# A minibinder against a mycobacterial histidine kinase

A methionine in a loop of this Mycobacteriaceae histidine kinase is the landmark of the binding site, with binder side chains gathered around it. From there the site runs across strands and loops to a helix, and much of it is hydrophobic.

The target sequence is: MDLNARLADALIAVLPVEVEPDGALTVRYEGTFASLRTVTIAEDIEMVSVTQVLAWDLPLNAGLRKRVAAQAQSTMLGTVTLVESGKKGDVMLRYNFPGDGLADRAMQTLVLMVLAGGADARRAVVD

The starting design, a 65-residue minibinder, is: NKKIEEYEEIIEEMVGPDDEFFRNQIKSLIRVLKMLPEELYEIMYEIIDSVINFYRKLKKKREKQ

A model of the two together, with the target as the first chain:
Amino acid sequence: MDLNARLADALIAVLPVEVEPDGALTVRYEGTFASLRTVTIAEDIEMVSVTQVLAWDLPLNAGLRKRVAAQAQSTMLGTVTLVESGKKGDVMLRYNFPGDGLADRAMQTLVLMVLAGGADARRAVVD
Amino acid sequence: NKKIEEYEEIIEEMVGPDDEFFRNQIKSLIRVLKMLPEELYEIMYEIIDSVINFYRKLKKKREKQ
Repeated sequence: MDLNARLADALIAVLPVEVEPDGALTVRYEGTFASLRTVTIAEDIEMVSVTQVLAWDLPLNAGLRKRVAAQAQSTMLGTVTLVESGKKGDVMLRYNFPGDGLADRAMQTLVLMVLAGGADARRAVVD
Repeated sequence: NKKIEEYEEIIEEMVGPDDEFFRNQIKSLIRVLKMLPEELYEIMYEIIDSVINFYRKLKKKREKQ
């Protein structure tokens, strides 16, 4: 079973999973949503890439920048960034991990820890 | 404690320019491990060991190419 199918099976046990037309997996968690993709980084070597949208369409100001910087510093699993577009910004979390060597329960646990950390960061950013 | 010391020794050996991603990822997982209750240590060891093994496989494959 390929990595993407294993990932879907591991997550569907604990969260509703939507499979997109391109094969990406979309999950929702505590106000955030995440896209999970498999990425080939070398011959027959794949990673999982998690992109979690923590908040979107926020007015850009010094307070937001300060809160995002604080979350970027404190979040242990993943990189929190502010993506600017005009006068608005989206707050994103990205985390890549090697899925091929993980058992399904370990992969599930790791993904849930990442999503929970992102939800914590969302709460800190949007208050 | 002894597993954490072993992990920290491994990441100190990861000093190449291409090692930074995996070094930082393992460091972050160790920080998470240190904050978790002992009931979760075994799953965290499995995760960290898998990341280390993946890194070693990737490094070995790149050296042959």

All structures and binding outcomes here are predicted by computation, and none is measured in the laboratory.

The binder's second helix surrounds that methionine, target M76, and its neighbor L77, and reaches target M47, Y95 and N96 on the strands. Its third helix runs from the target helix, around A106, past target P98 to I41 and I45. Every replacement is in the binder, and each mutant is built on the best design so far.

## Against the target helix

The first mutant combines I43Q and K61W, and it comes out behind the starting design in the prediction. Binder I43 lies against target R105, A106 and T109, whereas glutamine offers only a hydrogen bond to T109. Tryptophan at 61 rests on target A42 and I45 but gives up the lysine's hydrogen bond to the target E43 backbone. Binder K57 gains polar contacts, apparently too little compensation, though neither replacement can be blamed alone.

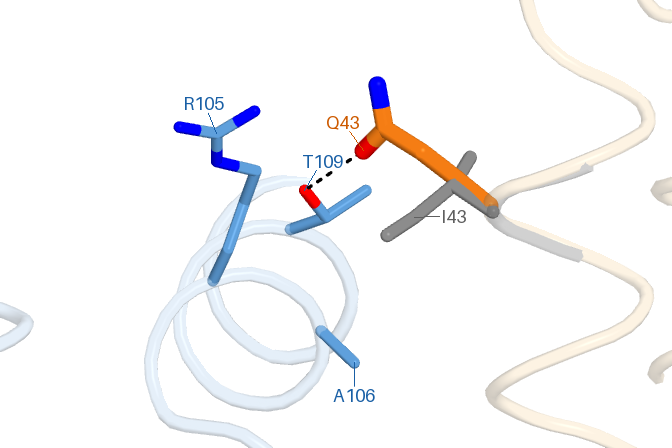
I43Q beside target R105, A106 and T109, with the old side chain in gray, the new one in orange and target residues in blue. Throughout, dashed lines are the polar contacts of just the one model drawn; the text follows the consensus of the predictions, so the two can differ.

With F21S and I47V, the design is expected to be a weaker binder. Serine loses the hold that F21 has on target M47 and N96, and valine keeps target A106 and L110 but no longer reaches L102. Both replacements remove nonpolar surface, which plausibly loosens the fit.

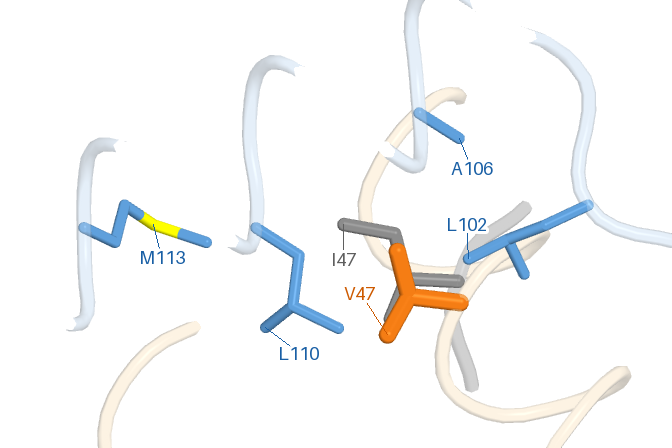
I47V with target L102, A106, L110 and M113.

## Along the strand and loop from target Y95 to L102

F22W, Q25L and S28G together fall far behind in the prediction. In the starting design, binder Q25 hydrogen-bonds to target Y95 and the N96 backbone, S28 bonds to the target M76 backbone, and F22 has no lasting contact. Leucine and glycine cannot supply those side-chain bonds, but the mutant has no reliable placement on the target, so the cause stays open.

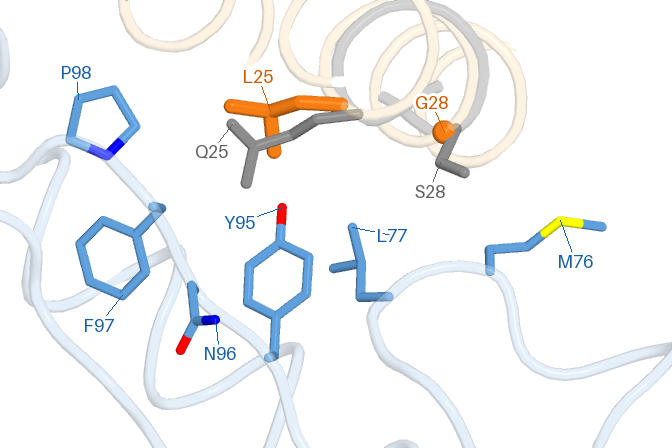
Q25L and S28G near target M76, L77, Y95 and N96.

A mutant carrying Q25N, L29W and S50F is expected to be a much weaker binder, and its position on the target is uncertain. It shortens the amide at 25 and puts large rings where binder L29 meets target L77 and binder S50 meets target G101 and L102. Crowding is a reasonable guess.

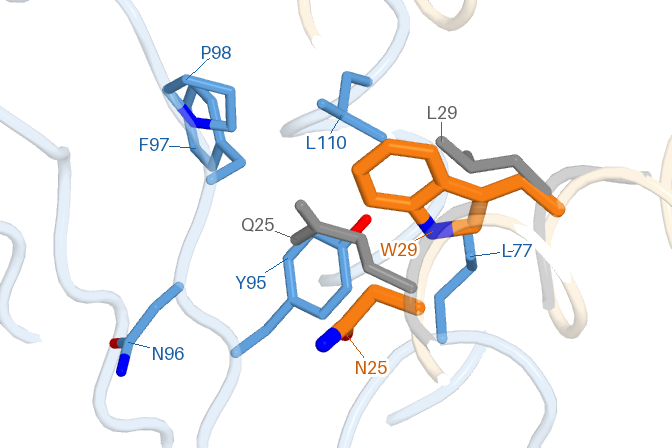
Q25N and L29W laid onto the earlier design's pose, with target L77, Y95, N96 and L110.

The combination of Q25M, V32F and Q65Y comes out behind in the prediction. Methionine trades the glutamine's hydrogen bonds for contact with target F97 and P98. Binder F32 keeps target M76 and L77 and adds M113, while binder L29 slips off L77. Position 65 has no steady contact before or after. The new packing seems not to repay what is lost around target Y95 and L77.

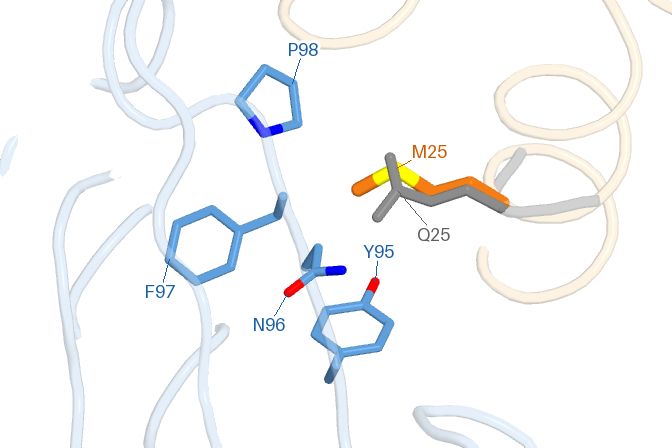
Q25M against target Y95, N96, F97 and P98.

Q25L, S50V and V51T together come out far ahead in the prediction, and this mutant becomes the best design so far. Leucine stays against target Y95 without the old hydrogen bonds. Valine at 50 exchanges a bond to the target G101 backbone for packing against G101 and L102, and threonine at 51 keeps the contact with target P98. Elsewhere, binder F22 settles onto target M47 and binder E46 bonds to the target A103 backbone, although some packing by binder F21, L29 and I47 is lost. Modest nonpolar side chains may suit these spots because they cost less to take out of water, but the credit belongs to the whole set.

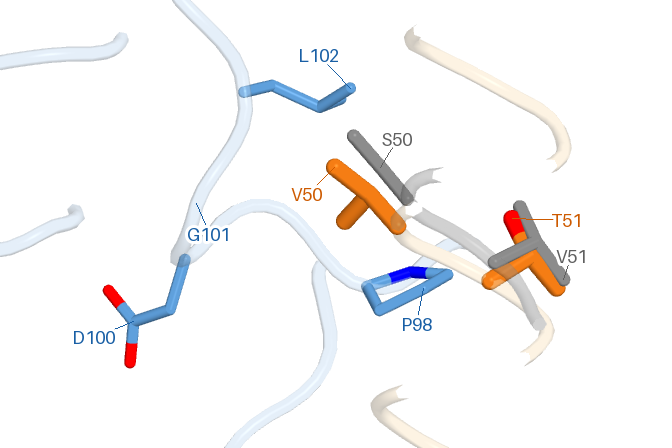
S50V and V51T beside target P98, D100, G101 and L102.

## The flanks at target M76 and I45

Adding S28M and F54D gives what is expected to be a much weaker binder, with no dependable bound structure. Methionine cannot make the serine's bond to the target M76 backbone. Aspartate brings a negative charge to where F54 lies among target I41, I45, E46, M47 and P98, a mostly greasy patch with an acid of its own. Either change could be responsible.

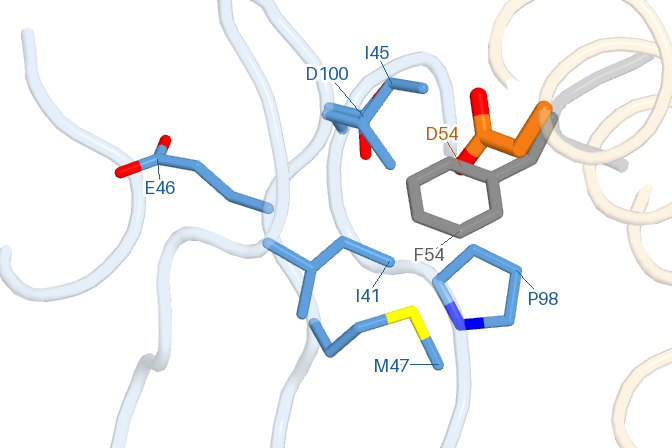
F54D among target I41, I45, E46, M47, P98 and D100.

The prediction puts L29S, L58F and K61N far behind as a group. Binder L29 only grazes the target beforehand, while L58 and K61 both lean on target I45 and K61 bonds to the target E43 backbone. A bulkier 58 and a shorter 61 might disturb that end of the interface, but the new complex is too uncertain to tell.

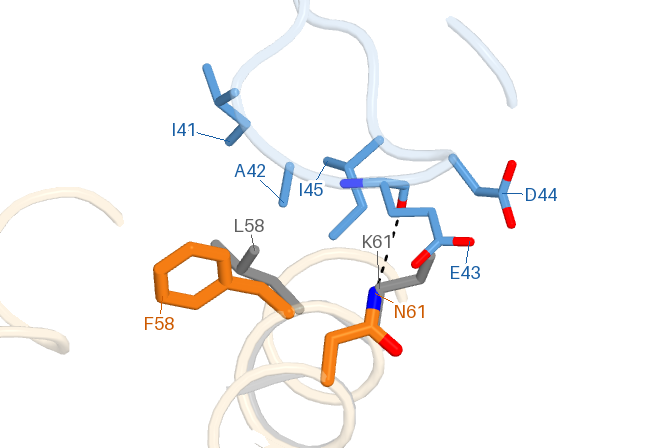
K61N and L58F beside the target stretch from I41 to I45.

With L25I and R31E, the design is expected to be a weaker binder. Glutamate still lies against target M76, as the arginine does, but isoleucine hardly reaches target Y95. Binder F21 and F22 also lose target M47, and binder T51 loses target P98. Branching close to the backbone at 25 may shift the helix, although the charge reversal at 31 could contribute.

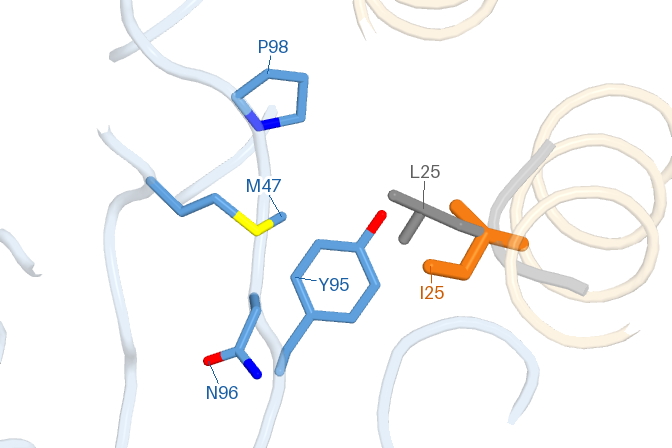
L25I with target M47, Y95, N96 and P98.

## The hydrophobic middle of the site

V50F on its own lands far behind in the prediction. The valine sits against target G101 and L102, and with phenylalanine there the binder finds no convincing placement. Packing against a glycine means lying close to the target backbone, so there is probably no room for a ring.

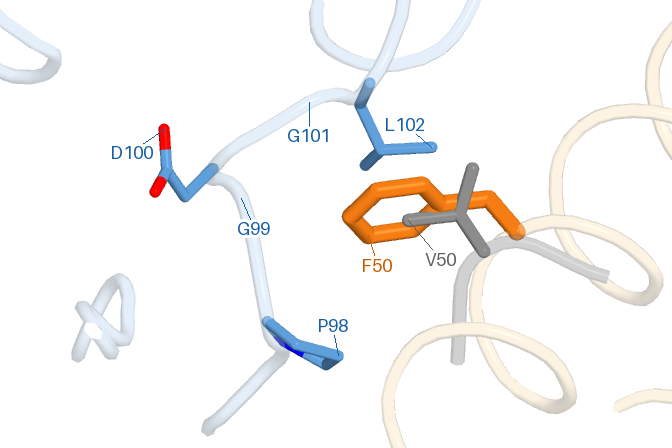
V50F beside the target stretch from P98 to L102.

Pairing L25F with L58F is expected to make a much weaker binder. The leucines rest on target Y95 and I45 respectively, and no trustworthy arrangement emerges for the rings. Both positions remain hydrophobic, which suggests a problem of size or shape at one or both.

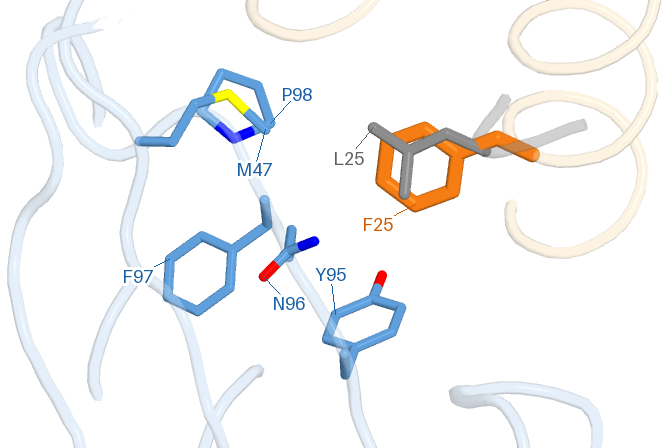
L25F near target M47, Y95, N96, F97 and P98.

A mutant with L29R, R31K and I47M comes out far behind in the prediction, and its contacts cannot be read with confidence. Arginine brings a charge to where binder L29 skims target L77, Y95 and L110, and methionine replaces the isoleucine lying against target L102 and L110. These look more disruptive than lysine beside target M76, but the effects are not separated.

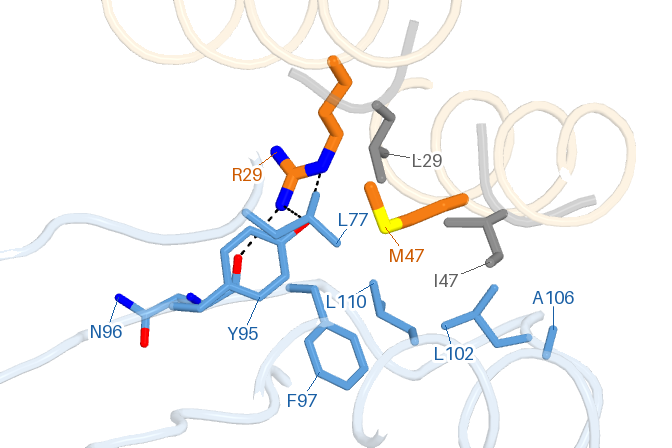
I47M and L29R with target L77, Y95, L102, A106 and L110.

F21V, I43E and M44I together are expected to give a much weaker binder. The original side chains cover target M47, the patch from R105 to T109, and M113, respectively. The mutant has no well-defined bound position, perhaps because it shrinks, charges or reshapes these hydrophobic contacts all at once.

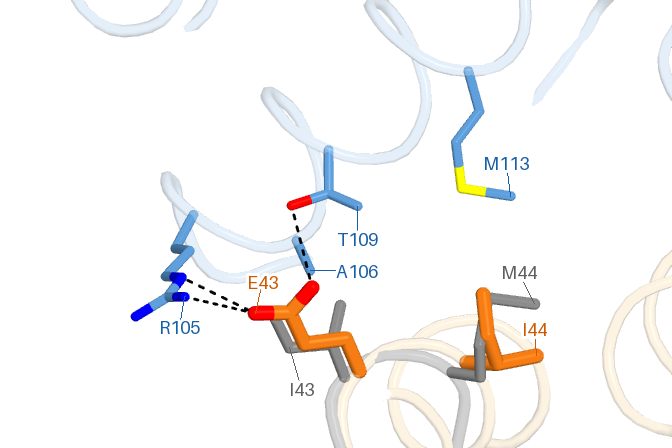
I43E and M44I against target R105, A106, T109 and M113.

The single replacement F22Y falls far behind in the prediction. Phenylalanine lies on target M47, whereas tyrosine only brushes target I41. Binder F21 also loses target M47, and binder F54 loses target E46. The added hydroxyl may be hard to accommodate on this nonpolar surface, displacing its own ring and the neighboring one.

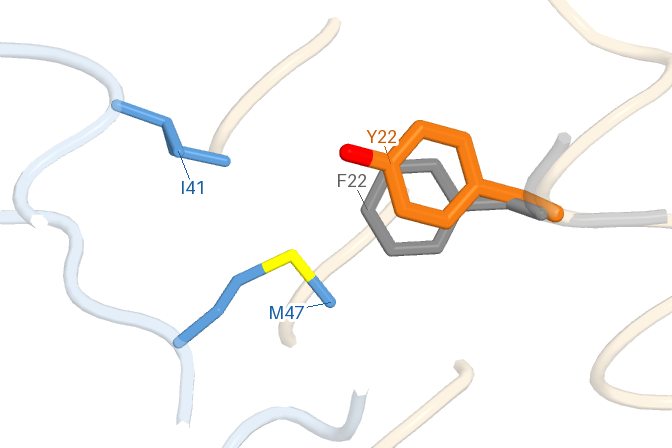
F22Y beside target I41 and M47.

With F22L and I47L, the expectation is a much weaker binder. Binder F22 normally meets target M47, and binder I47 meets target L102 and L110, but the mutant cannot be placed reliably. Both replacements are nonpolar, so shape probably matters at one of these positions at least.

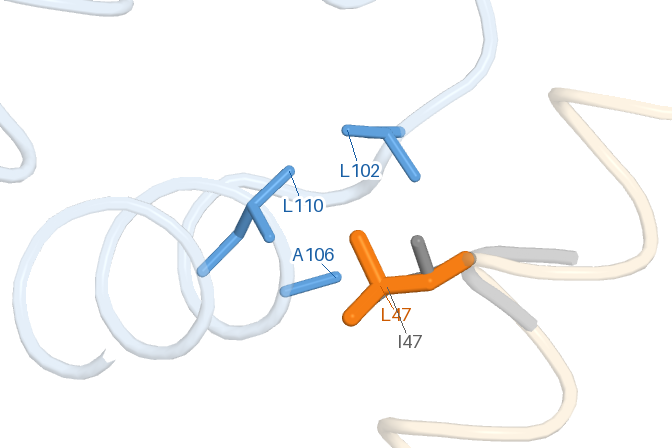
I47L with target L102, A106 and L110.

## Around target P98 and the M76 loop

The set I43Q, E46V and F54V comes out far behind in the prediction, without a credible bound structure. It puts a polar group against the target helix, removes the side chain that bonds to the target A103 backbone, and takes the ring away from target I41, I45 and P98. I43Q also appears in an earlier mutant that falls behind, which makes it a suspect without isolating it.

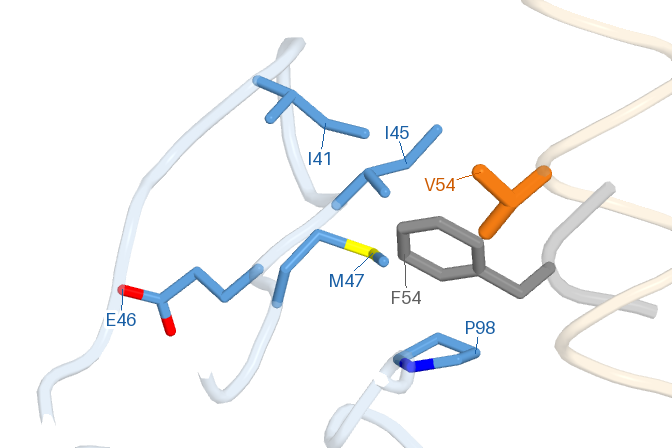
F54V among target I41, I45, E46, M47 and P98.

S28G with R31K is expected to be a stronger binder, and both are carried forward in the best design so far. Glycine gives up the hydrogen bond to the target M76 backbone and only skims M76 and L77, while lysine keeps the contact with M76. Binder F21 regains target N96, and binder L29 regains target L77. Removing the side chain at 28 may let the helix sit closer. Since Q25L and S28G are now both accommodated, F22W becomes the likeliest culprit in the earlier mutant that combines them, though the background differs.

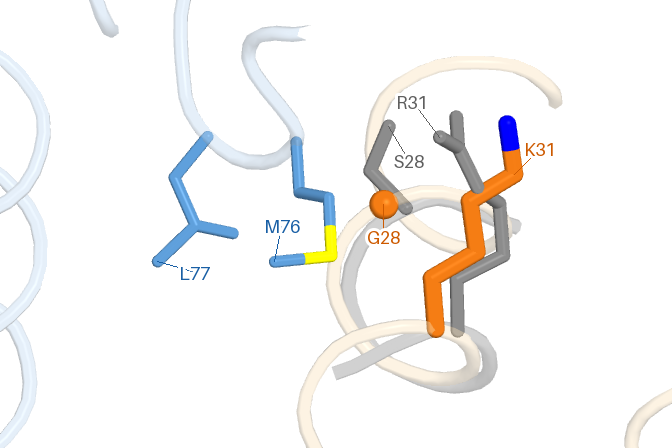
S28G and R31K beside target M76 and L77.

F54A alone comes out ahead in the prediction and becomes the best design so far. Alanine keeps only target P98 from the ring's broad patch. Binder K61 gains target A42, while binder F22 loses target M47 and binder V32 loses target M113. These contacts do not explain the gain, although a smaller residue might let the third helix settle more comfortably.

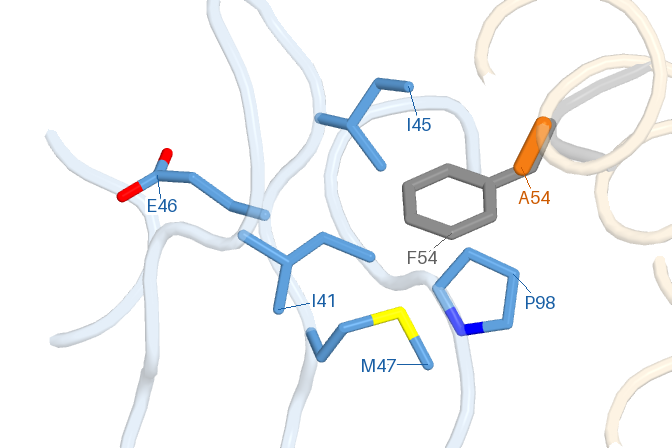
F54A with target I41, I45, E46, M47 and P98.

G28W is expected to give a much weaker binder, so the glycine stays. It lies just at the surface of target M76 and L77, and tryptophan in its place leaves the binder with no clear seat. Lack of room is the likely reason, consistent with serine and glycine being tolerated and with the S28M mutant falling far behind.

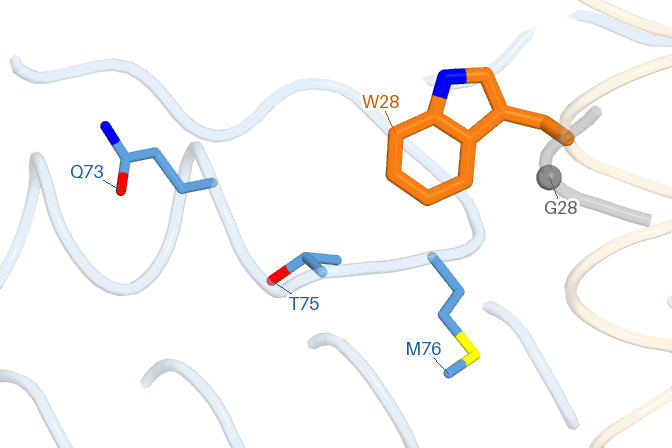
G28W near target Q73, T75 and M76.

## The interface as a whole

The best design overall carries Q25L, S28G, R31K, S50V, V51T and F54A. It comes out far ahead of the start in the prediction, with a confidently modelled interface.

Its sequence is: NKKIEEYEEIIEEMVGPDDEFFRNLIKGLIKVLKMLPEELYEIMYEIIDVTINAYRKLKKKREKQ

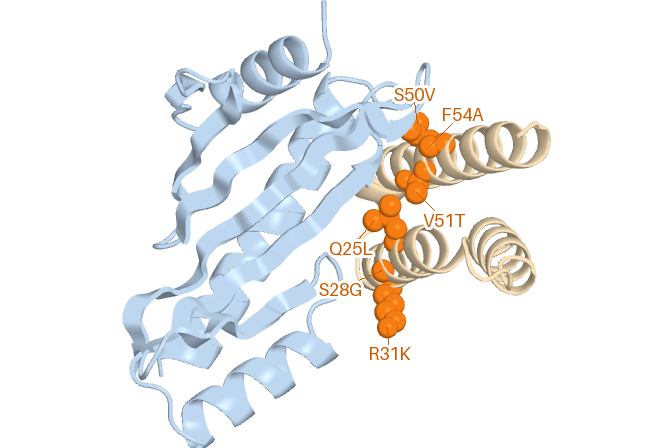
The whole final complex, with the target in pale blue, the binder in pale orange and side chains that differ from the start as orange spheres.

The predictions favor a closely fitted, largely hydrophobic face. On the binder's second helix, that means F21 against target M47 and N96, phenylalanine retained at 22, and leucine at 25 against target Y95. Binder L29, K31, V32 and M35 surround target M76 and L77, with a very small residue at 28.

On the third helix, they favor nonpolar I43, M44 and I47 against the target helix and L102, a compact valine at 50 by target G101, and small residues at 51 and 54 over target P98. Polar contacts remain at the edges: binder E46 bonds to the target A103 backbone, and K61 bonds to the target E43 backbone and forms a salt bridge with target D44, while binder K57 and L58 cover target I45.

The clearest things to avoid, each tested alone, are tryptophan at 28, phenylalanine at 50 and tyrosine at 22. Combined mutants also argue, less directly, against polar or charged residues at 29 and 43, smaller ones at 21, and reshaping 47. More contact is not always favored, since alanine at 54 is predicted to do better than a ring that touches much more of the target.